# A nanobody against the bacterial protein CR990_00020

The starting design was a nanobody (VHH) of 124 residues that had no settled position on its target, the bacterial UPF0235 protein CR990_00020. All structures here were computed, and every verdict on binding is a prediction drawn from a modelled interface, not a measurement.

Target sequence, possibly one domain of the protein: MTGAANADWLEENAEGLVLRIYVQPRASRNAVAGVHDSRLKLRLAAPPVDGAANKMCLKYLAKLLKRPKSDLEIISGASSRNKRIFCRVPDAAARRAAVNGLLDLAGQGRAEHFSGP

Starting nanobody: QVQLQESGGGLVQPGGSLRLSCAASGRTDDNNTMGWFRQAPGKGREFVASIIVRNGVTDYTDSVKGRFTISRDNAKNTMYLQMNNLKPEDTATYYCARTEGNLLLRRPSEYDHWGQGTQVTVSS

Here is the predicted structure of the unmutated complex.
């Protein structure tokens, strides 16, 4: 069972995206570090306190998604390394582009869609 | 004060479908989470599904994923649970619940308002 569009850490609806995130603080720089336990792993240059890590998590994801930080909110796990974050992207084309960009960053890029011919 | 009333329960054969409704009355806004729970005889209330009203994000217990769909009609202030491919183990009293806030919540103790329940029986 495999599929480039099937990511356990990424869901979408008509209003936006839901991301399942694993946060690793105290990094030297912000980075996407692949998938950890079916979550997108983020290394964050922030101390391991909830307020600082949460703020950096939203700031970094907003940058990756090319969306204003005000479009993002933590909907689960504010006091946990395992977080669910909603990003508002009501425009379907923008939402598609954001999904493809995130999949590429995670190293899970979508299945090749070139068809021969 | 919010009051919740479930409807749509009944007796159905395995593989059948039912749609439950939860009508909310009283003051409501979109800053809330609503959910469905179920309780079989002799057991505690079990999380089934929830929805954050403002952004439409849903959550489901594993045993109902792909079979049940939670949704909401904002104009009617009504939440639904579409239950497809019903199994005998889905037999229970189903309760709707509501709490303020925009969080995915699975524990019954996290919900402030409850309906009186509607019976779903799946039997051949």
């Amino acid at each position: 069972m495999t599929g480039a569009a099937n990511a356990d850490w990424l869901e979408e609806n008509a209003e936006g995206l839901v991301l399942r995130i694993y946060v690793q603080p105290r990094a030297s720089r912000n980075a996407v570090a692949g998938v950890h336990d079916s979550r997108l792993k983020l290394r964050l240059a922030a101390p391991p306190v909830d307020g600082a890590a949460n703020k950096m998590c939203l700031k970094y994801l907003a940058k990756l998604l090319k969306r204003p930080k005000s479009d993002l909110e933590i909907i689960s796990g504010a006091s946990s390394r395992n977080k669910r974050i909603f990003c508002r992207v009501p425009d379907a084309a923008a939402r598609r582009a954001a999904v493809n960009g995130l999949l590429d960053l995670a190293g899970q890029g979508r299945a090749e869609h070139f068809s021969g011919p | 004060q919010v009051q919740l009333q479930e409807s749509g329960g009944g007796l159905v054969q395995p593989g059948g479908s039912l749609r439950l409704s939860c009508a909310a009355s009283g003051r409501t806004d979109d800053n809330n989470t609503m959910g469905w729970f179920r309780q079989a005889p002799g057991k505690g209330r079990e999380f089934v599904a929830s929805i954050i009203v403002r952004n439409g994000v849903t959550d489901y217990t594993d045993s109902v994923k792909g079979r049940f769909t939670i949704s909401r009609d904002n104009a009617k202030n009504t939440m639904y649970l579409q239950m497809n491919n019903l199994k005998p183990e889905d037999t229970a009293t189903y309760y709707c619940a509501r709490t303020e806030g925009n969080l995915l919540l699975r524990r019954p103790s996290e919900y402030d308002h409850w309906g009186q329940g509607t019976q779903v029986t799946v039997s051949s």

Residues are numbered sequentially along each chain, without an antibody numbering scheme. Each mutant was made from, and compared with, the best design up to that point, called the baseline.

## CDR3 and the neighbouring CDR2 loop

The first mutant carried N102Y, exchanging a small amide in CDR3 for a phenol ring. Like every residue of the starting design, the asparagine had no assignable partner. The substitution was predicted to diminish binding. The nanobody remained unplaced, so no contact explained the loss.

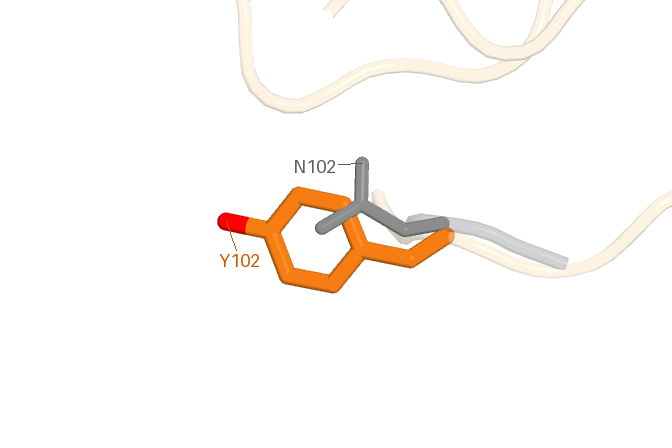
N102Y is shown with the old binder laid onto the new pose, the old side chain gray and the new one orange; target residues, blue in close-ups, are too distant to be drawn. These views use one predicted model apiece and draw its polar contacts as dashes; a bond that most other predictions lack is treated as absent in the text.

Next door, L103F replaced a leucine with an aromatic side chain. This was expected to hurt. The model again offered no dependable placement from which to infer a cause.

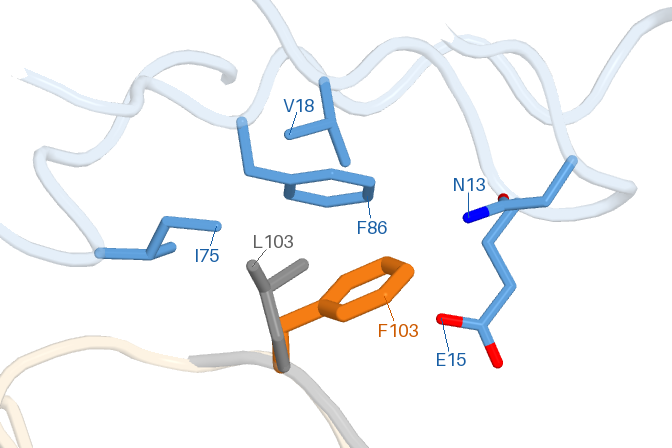
L103F is shown with target N13, E15, V18, I75 and F86, the old binder laid onto the new pose.

V57L+N102F lengthened a valine in CDR2 and put a nonpolar ring in CDR3. The pair was predicted to be damaging. The extra hydrophobic surface did not settle the complex, and the effects of the two substitutions could not be separated.

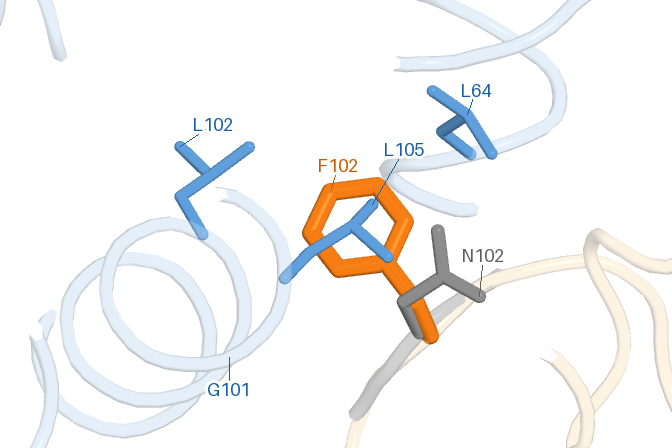
N102F is shown with target L64, G101, L102 and L105, the old binder laid onto the new pose.

L104S traded a CDR3 leucine for a small, polar serine. Binding was predicted to diminish, and the starting design remained the baseline. With the nanobody's position still uncertain, there was no structural explanation.

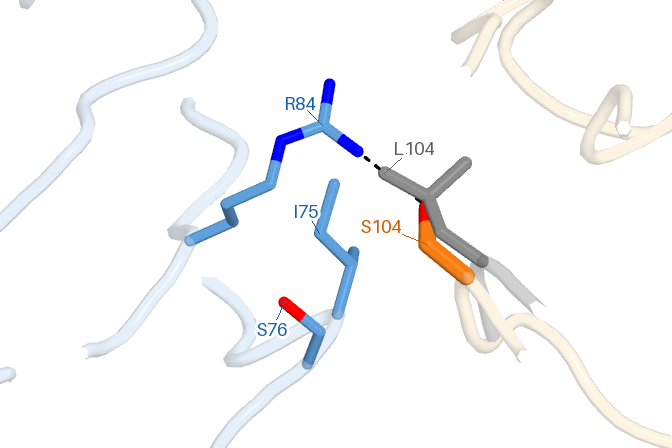
L104S is shown with target I75, S76 and R84.

In CDR2, N55I replaced a polar asparagine with a branched hydrocarbon of similar size. It was predicted to boost binding greatly and became the baseline. The nanobody now took a definite position against the target's strands, where I55 made a backbone hydrogen bond to target N13 and rested against target F86. A nonpolar side chain probably suited that phenyl ring better than an amide, which is costly to remove from water.

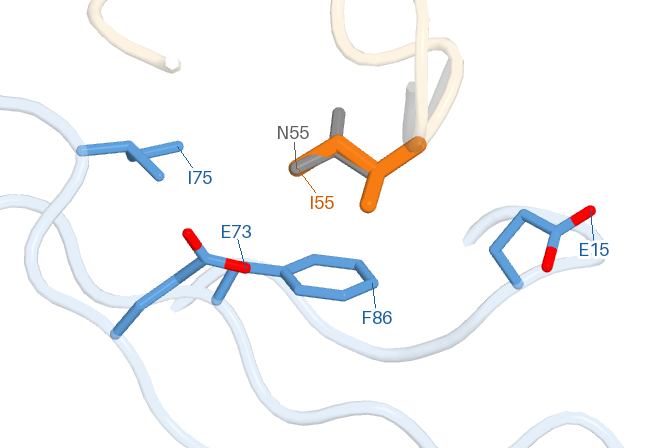
N55I is shown with target E15, E73, I75 and F86.

## The strand surface around target I75, R84 and F86

In this baseline, binder L104 shared a backbone-to-backbone hydrogen bond with target I75 and leaned on target R84. L104R put a positive charge there. It was predicted to be severely damaging, and the nanobody lost its defined placement. Repulsion from target R84 may have contributed. Since uncharged serine had also fared poorly, the broader inference was that this position favored a nonpolar side chain, which could shelter the backbone bond from water.

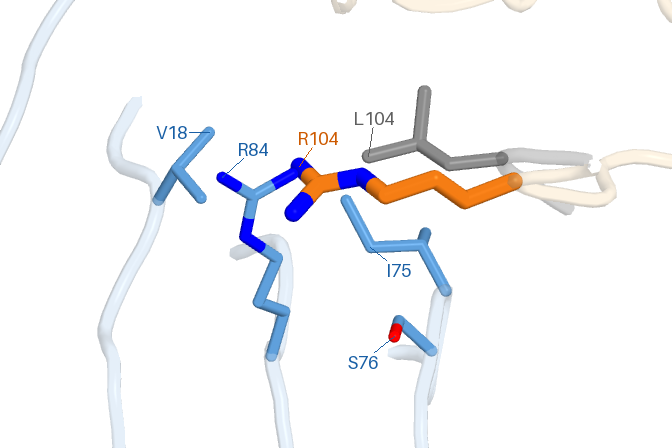
L104R is shown with target V18, I75, S76 and R84, the mutant laid onto the earlier design's pose.

D59E added one methylene to a CDR2 aspartate that only grazed target R84. The substitution was predicted to be tolerated, with no clear gain, and was not kept. The longer glutamate did form a salt bridge with target R84. Such a pair may repay little more than the cost of shedding water and ordering two flexible side chains.

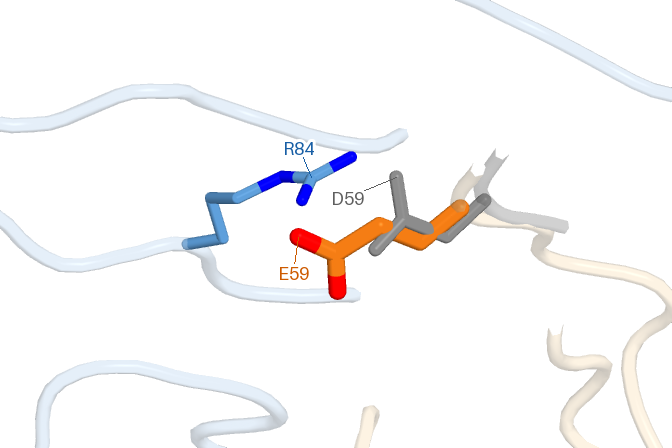
D59E is shown with target R84.

I55P placed proline where the binder's isoleucine had contacted target F86 and bonded through the backbone to target N13. This was expected to hurt badly. No reliable arrangement of the complex remained. Proline has no backbone amide hydrogen and restricts the shape of a loop, so it may have disturbed both the hydrogen bond and the nonpolar contact.

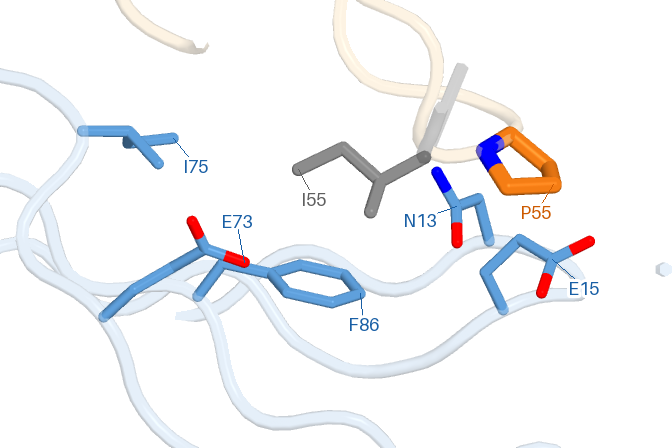
I55P is shown with target N13, E15, E73, I75 and F86, the mutant laid onto the earlier design's pose.

Binder L103 lay against target I75, and L103W replaced it with the largest aromatic side chain. The mutant was predicted to diminish binding. Yet the tryptophan touched more of the target, spreading over I74, I75, S76 and A78, so the contacts alone did not account for the result. Together with L103F, it suggested that a rigid ring fitted poorly in this part of CDR3.

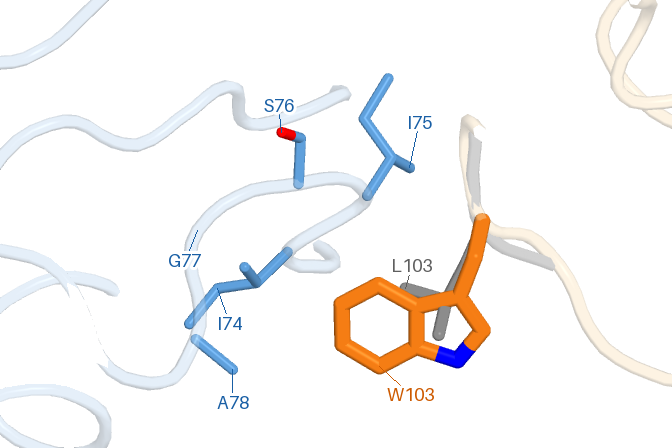
L103W is shown with target I74, I75, S76, G77 and A78.

## CDR2 between target N13 and E73

R54Y+V57Y introduced two tyrosines into CDR2, where R54 had formed a salt bridge with target E73 and V57 had nestled against target V18 and I75. The combination was predicted to be damaging and was dropped. Y54 lay against target R88 in place of the salt bridge. Y57 kept the valine's partners and added packing and hydrogen bonds with target E11 and R84, while binder L104 gained contact with target S76. The lost charge pair or crowding at binder position 57 could have outweighed these additions, but neither substitution was tested alone.

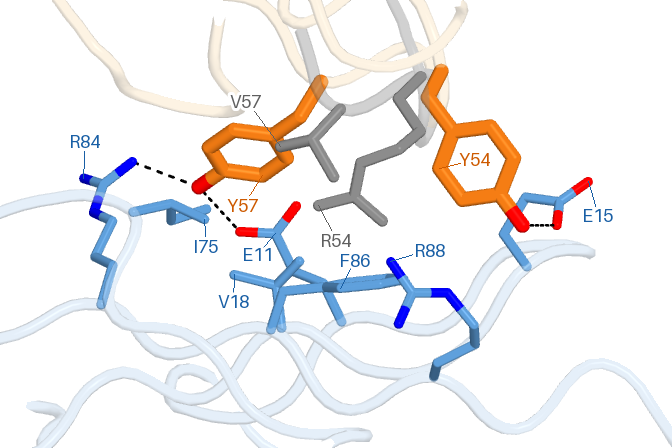
R54Y+V57Y is shown with target E11, E15, V18, I75, R84, F86 and R88.

I55Y+G56T changed the binder isoleucine that engaged target N13 and F86, along with the adjacent glycine, which only brushed target N13. This pair was predicted to be highly advantageous, and both substitutions entered the baseline. Y55 retained the backbone bond to target N13, fitted against target E73, I75 and F86, and hydrogen-bonded to E73. T56 added a second backbone bond to target N13. Elsewhere, binder L104 gained packing against target I75 and S76, and binder R54 lost its salt bridge with target E73.

Tyrosine plausibly suited this mixed patch because its ring could cover nonpolar surface while its hydroxyl met a carboxylate. Threonine may also have steadied a loop that glycine left flexible, so the credit belonged to the pair.

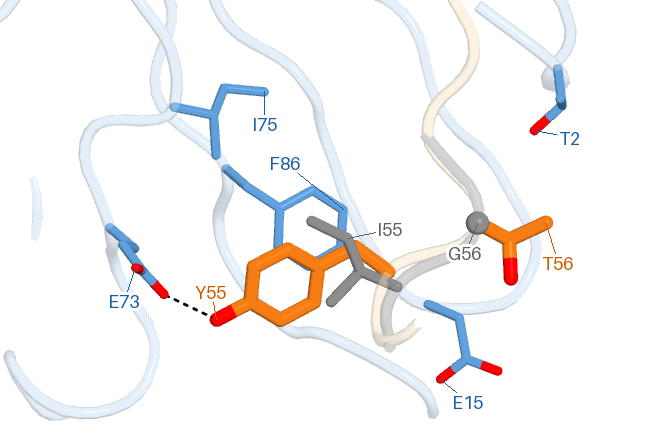
I55Y+G56T is shown with target T2, E15, E73, I75 and F86.

T56Y then enlarged the new threonine, whose contact was its backbone bond to target N13. The predicted effect was neutral, and threonine stayed. Tyrosine made the same bond and nothing more, suggesting that the ring had little to engage at this position.

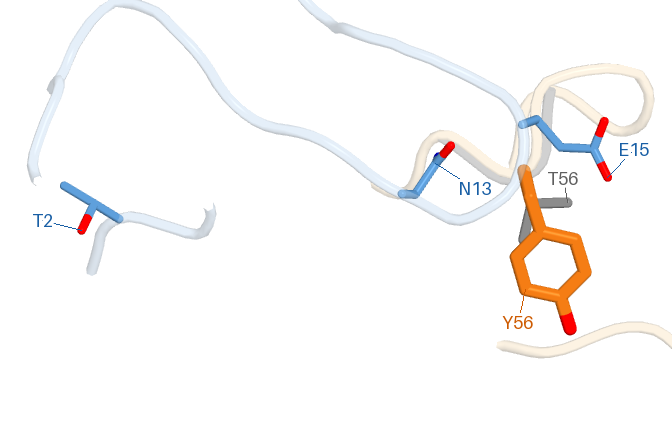
T56Y is shown with target T2, N13 and E15.

Y55V+V57L shrank the binder tyrosine that engaged target N13, E73, I75 and F86, and lengthened the valine now seated against target V18 and F86. Binding was predicted to diminish sharply, and the nanobody could no longer be placed with confidence. Valine lacked the reach and hydroxyl of tyrosine, which offered one likely cause. However, V57L had appeared in an earlier unfavorable pair and may have shared the blame.

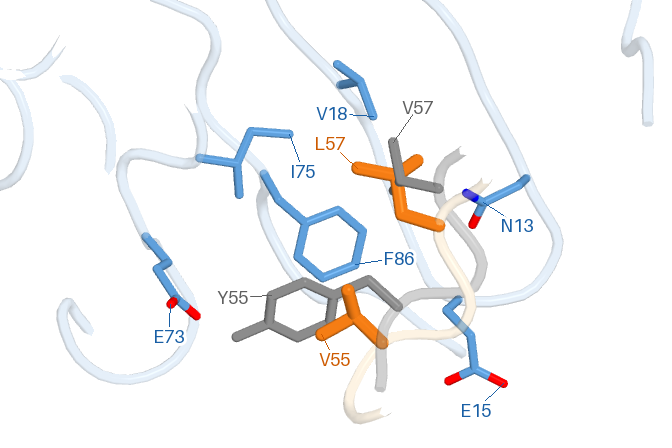
Y55V+V57L is shown with target N13, E15, V18, E73, I75 and F86.

## CDR1 and the side chains flanking target I75

D30N removed the charge from a CDR1 aspartate that had no consistent contact with the target. It was expected neither to help nor to hurt, and it was not carried forward. The asparagine found no lasting partner either, as suited a position outside the interface.

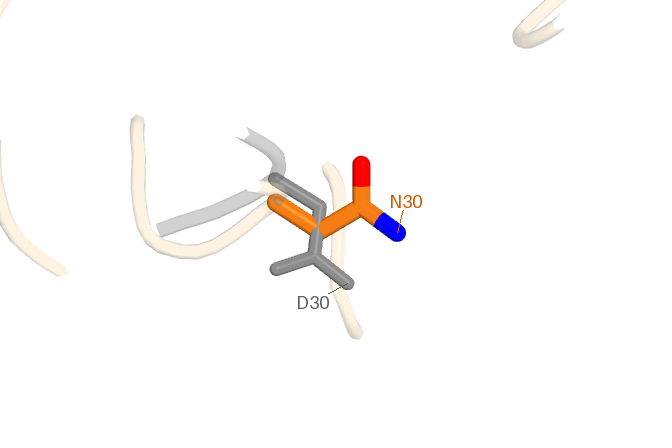
D30N is shown with no target residue near enough to be drawn.

I52T+V57Y altered two aliphatic CDR2 residues: I52, which touched target I75, and V57, which touched target V18 and F86. The mutant was predicted to be very damaging, and its position on the target became uncertain. Threonine may have weakened the nonpolar cover over target I75, or tyrosine may have been too large for the valine's place. The paired change could not distinguish these possibilities.

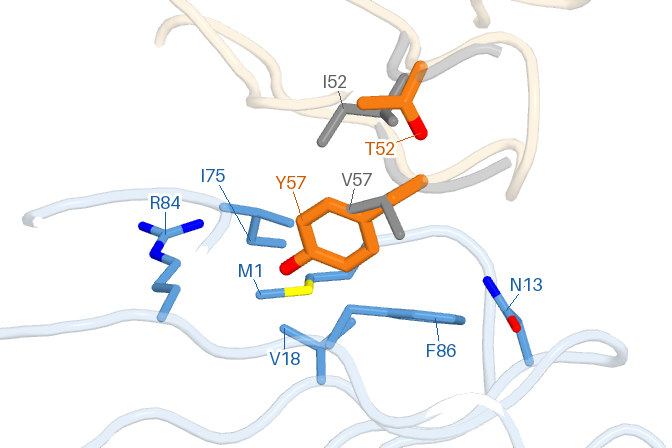
I52T+V57Y is shown with target M1, N13, V18, I75, R84 and F86, the mutant laid onto the earlier design's pose.

L103R put a long, charged side chain in place of the CDR3 leucine that rested on target I75. It was predicted to boost binding and was kept. The arginine made only glancing contact with target I75 and gained no salt bridge, so direct contacts did not explain the improvement. One reading, consistent with the poor showing of phenylalanine and tryptophan, was that this position lay partly in solvent and favored a flexible, polar residue.

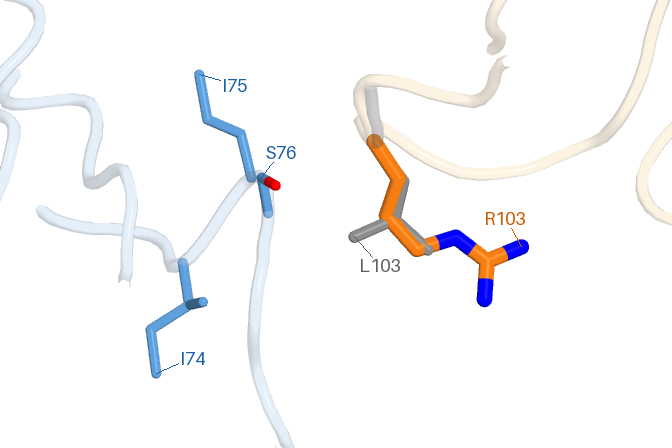
L103R is shown with target I74, I75 and S76.

## The assembled interface

The best design was this last mutant, which differed from the start by N55Y+G56T+L103R. It had a confidently modelled interface and was predicted to bind far better than the starting nanobody.

Final sequence: QVQLQESGGGLVQPGGSLRLSCAASGRTDDNNTMGWFRQAPGKGREFVASIIVRYTVTDYTDSVKGRFTISRDNAKNTMYLQMNNLKPEDTATYYCARTEGNRLLRRPSEYDHWGQGTQVTVSS

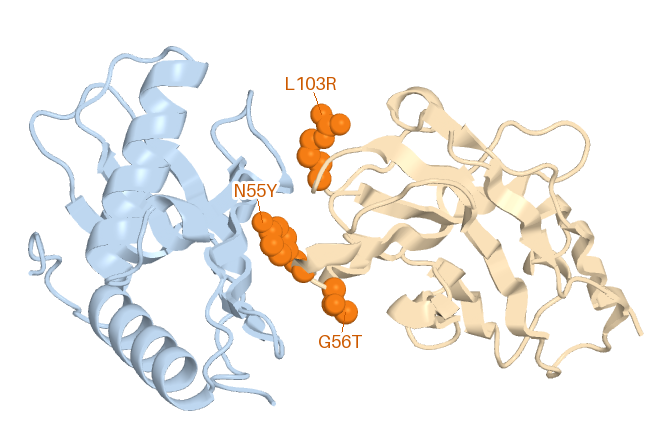
The whole final complex is shown with the target pale blue, the binder pale orange and the side chains of N55Y+G56T+L103R as orange spheres.

The predictions favored a binder that covered the nonpolar strand residues V18, I75 and F86 of the target and made hydrogen bonds around them. In CDR2, this meant a residue with substantial nonpolar surface at position 55. The best result came from tyrosine there, reaching target E73, combined with threonine at 56, with both making backbone bonds to target N13. Tyrosine served about equally well at 56. The aliphatic binder residues I52 and V57 completed the cover. In CDR3, the favored design kept the amide of N102 bonded to target E73, a flexible arginine at 103, and a leucine at 104 that paired with the backbone of target I75 and lay against target I75, S76 and R84.

The predictions disfavored proline at binder position 55, serine or arginine at 104, and aromatic rings at 103. Rings at 102 also fared poorly, though they were tried only before the nanobody had a defined position. Every mutant that enlarged binder V57 lost ground, but each carried a second substitution. Additional contacts were no guarantee of a predicted gain: a new salt bridge to target R84 made little difference, and the one to target E73 disappeared during a large improvement.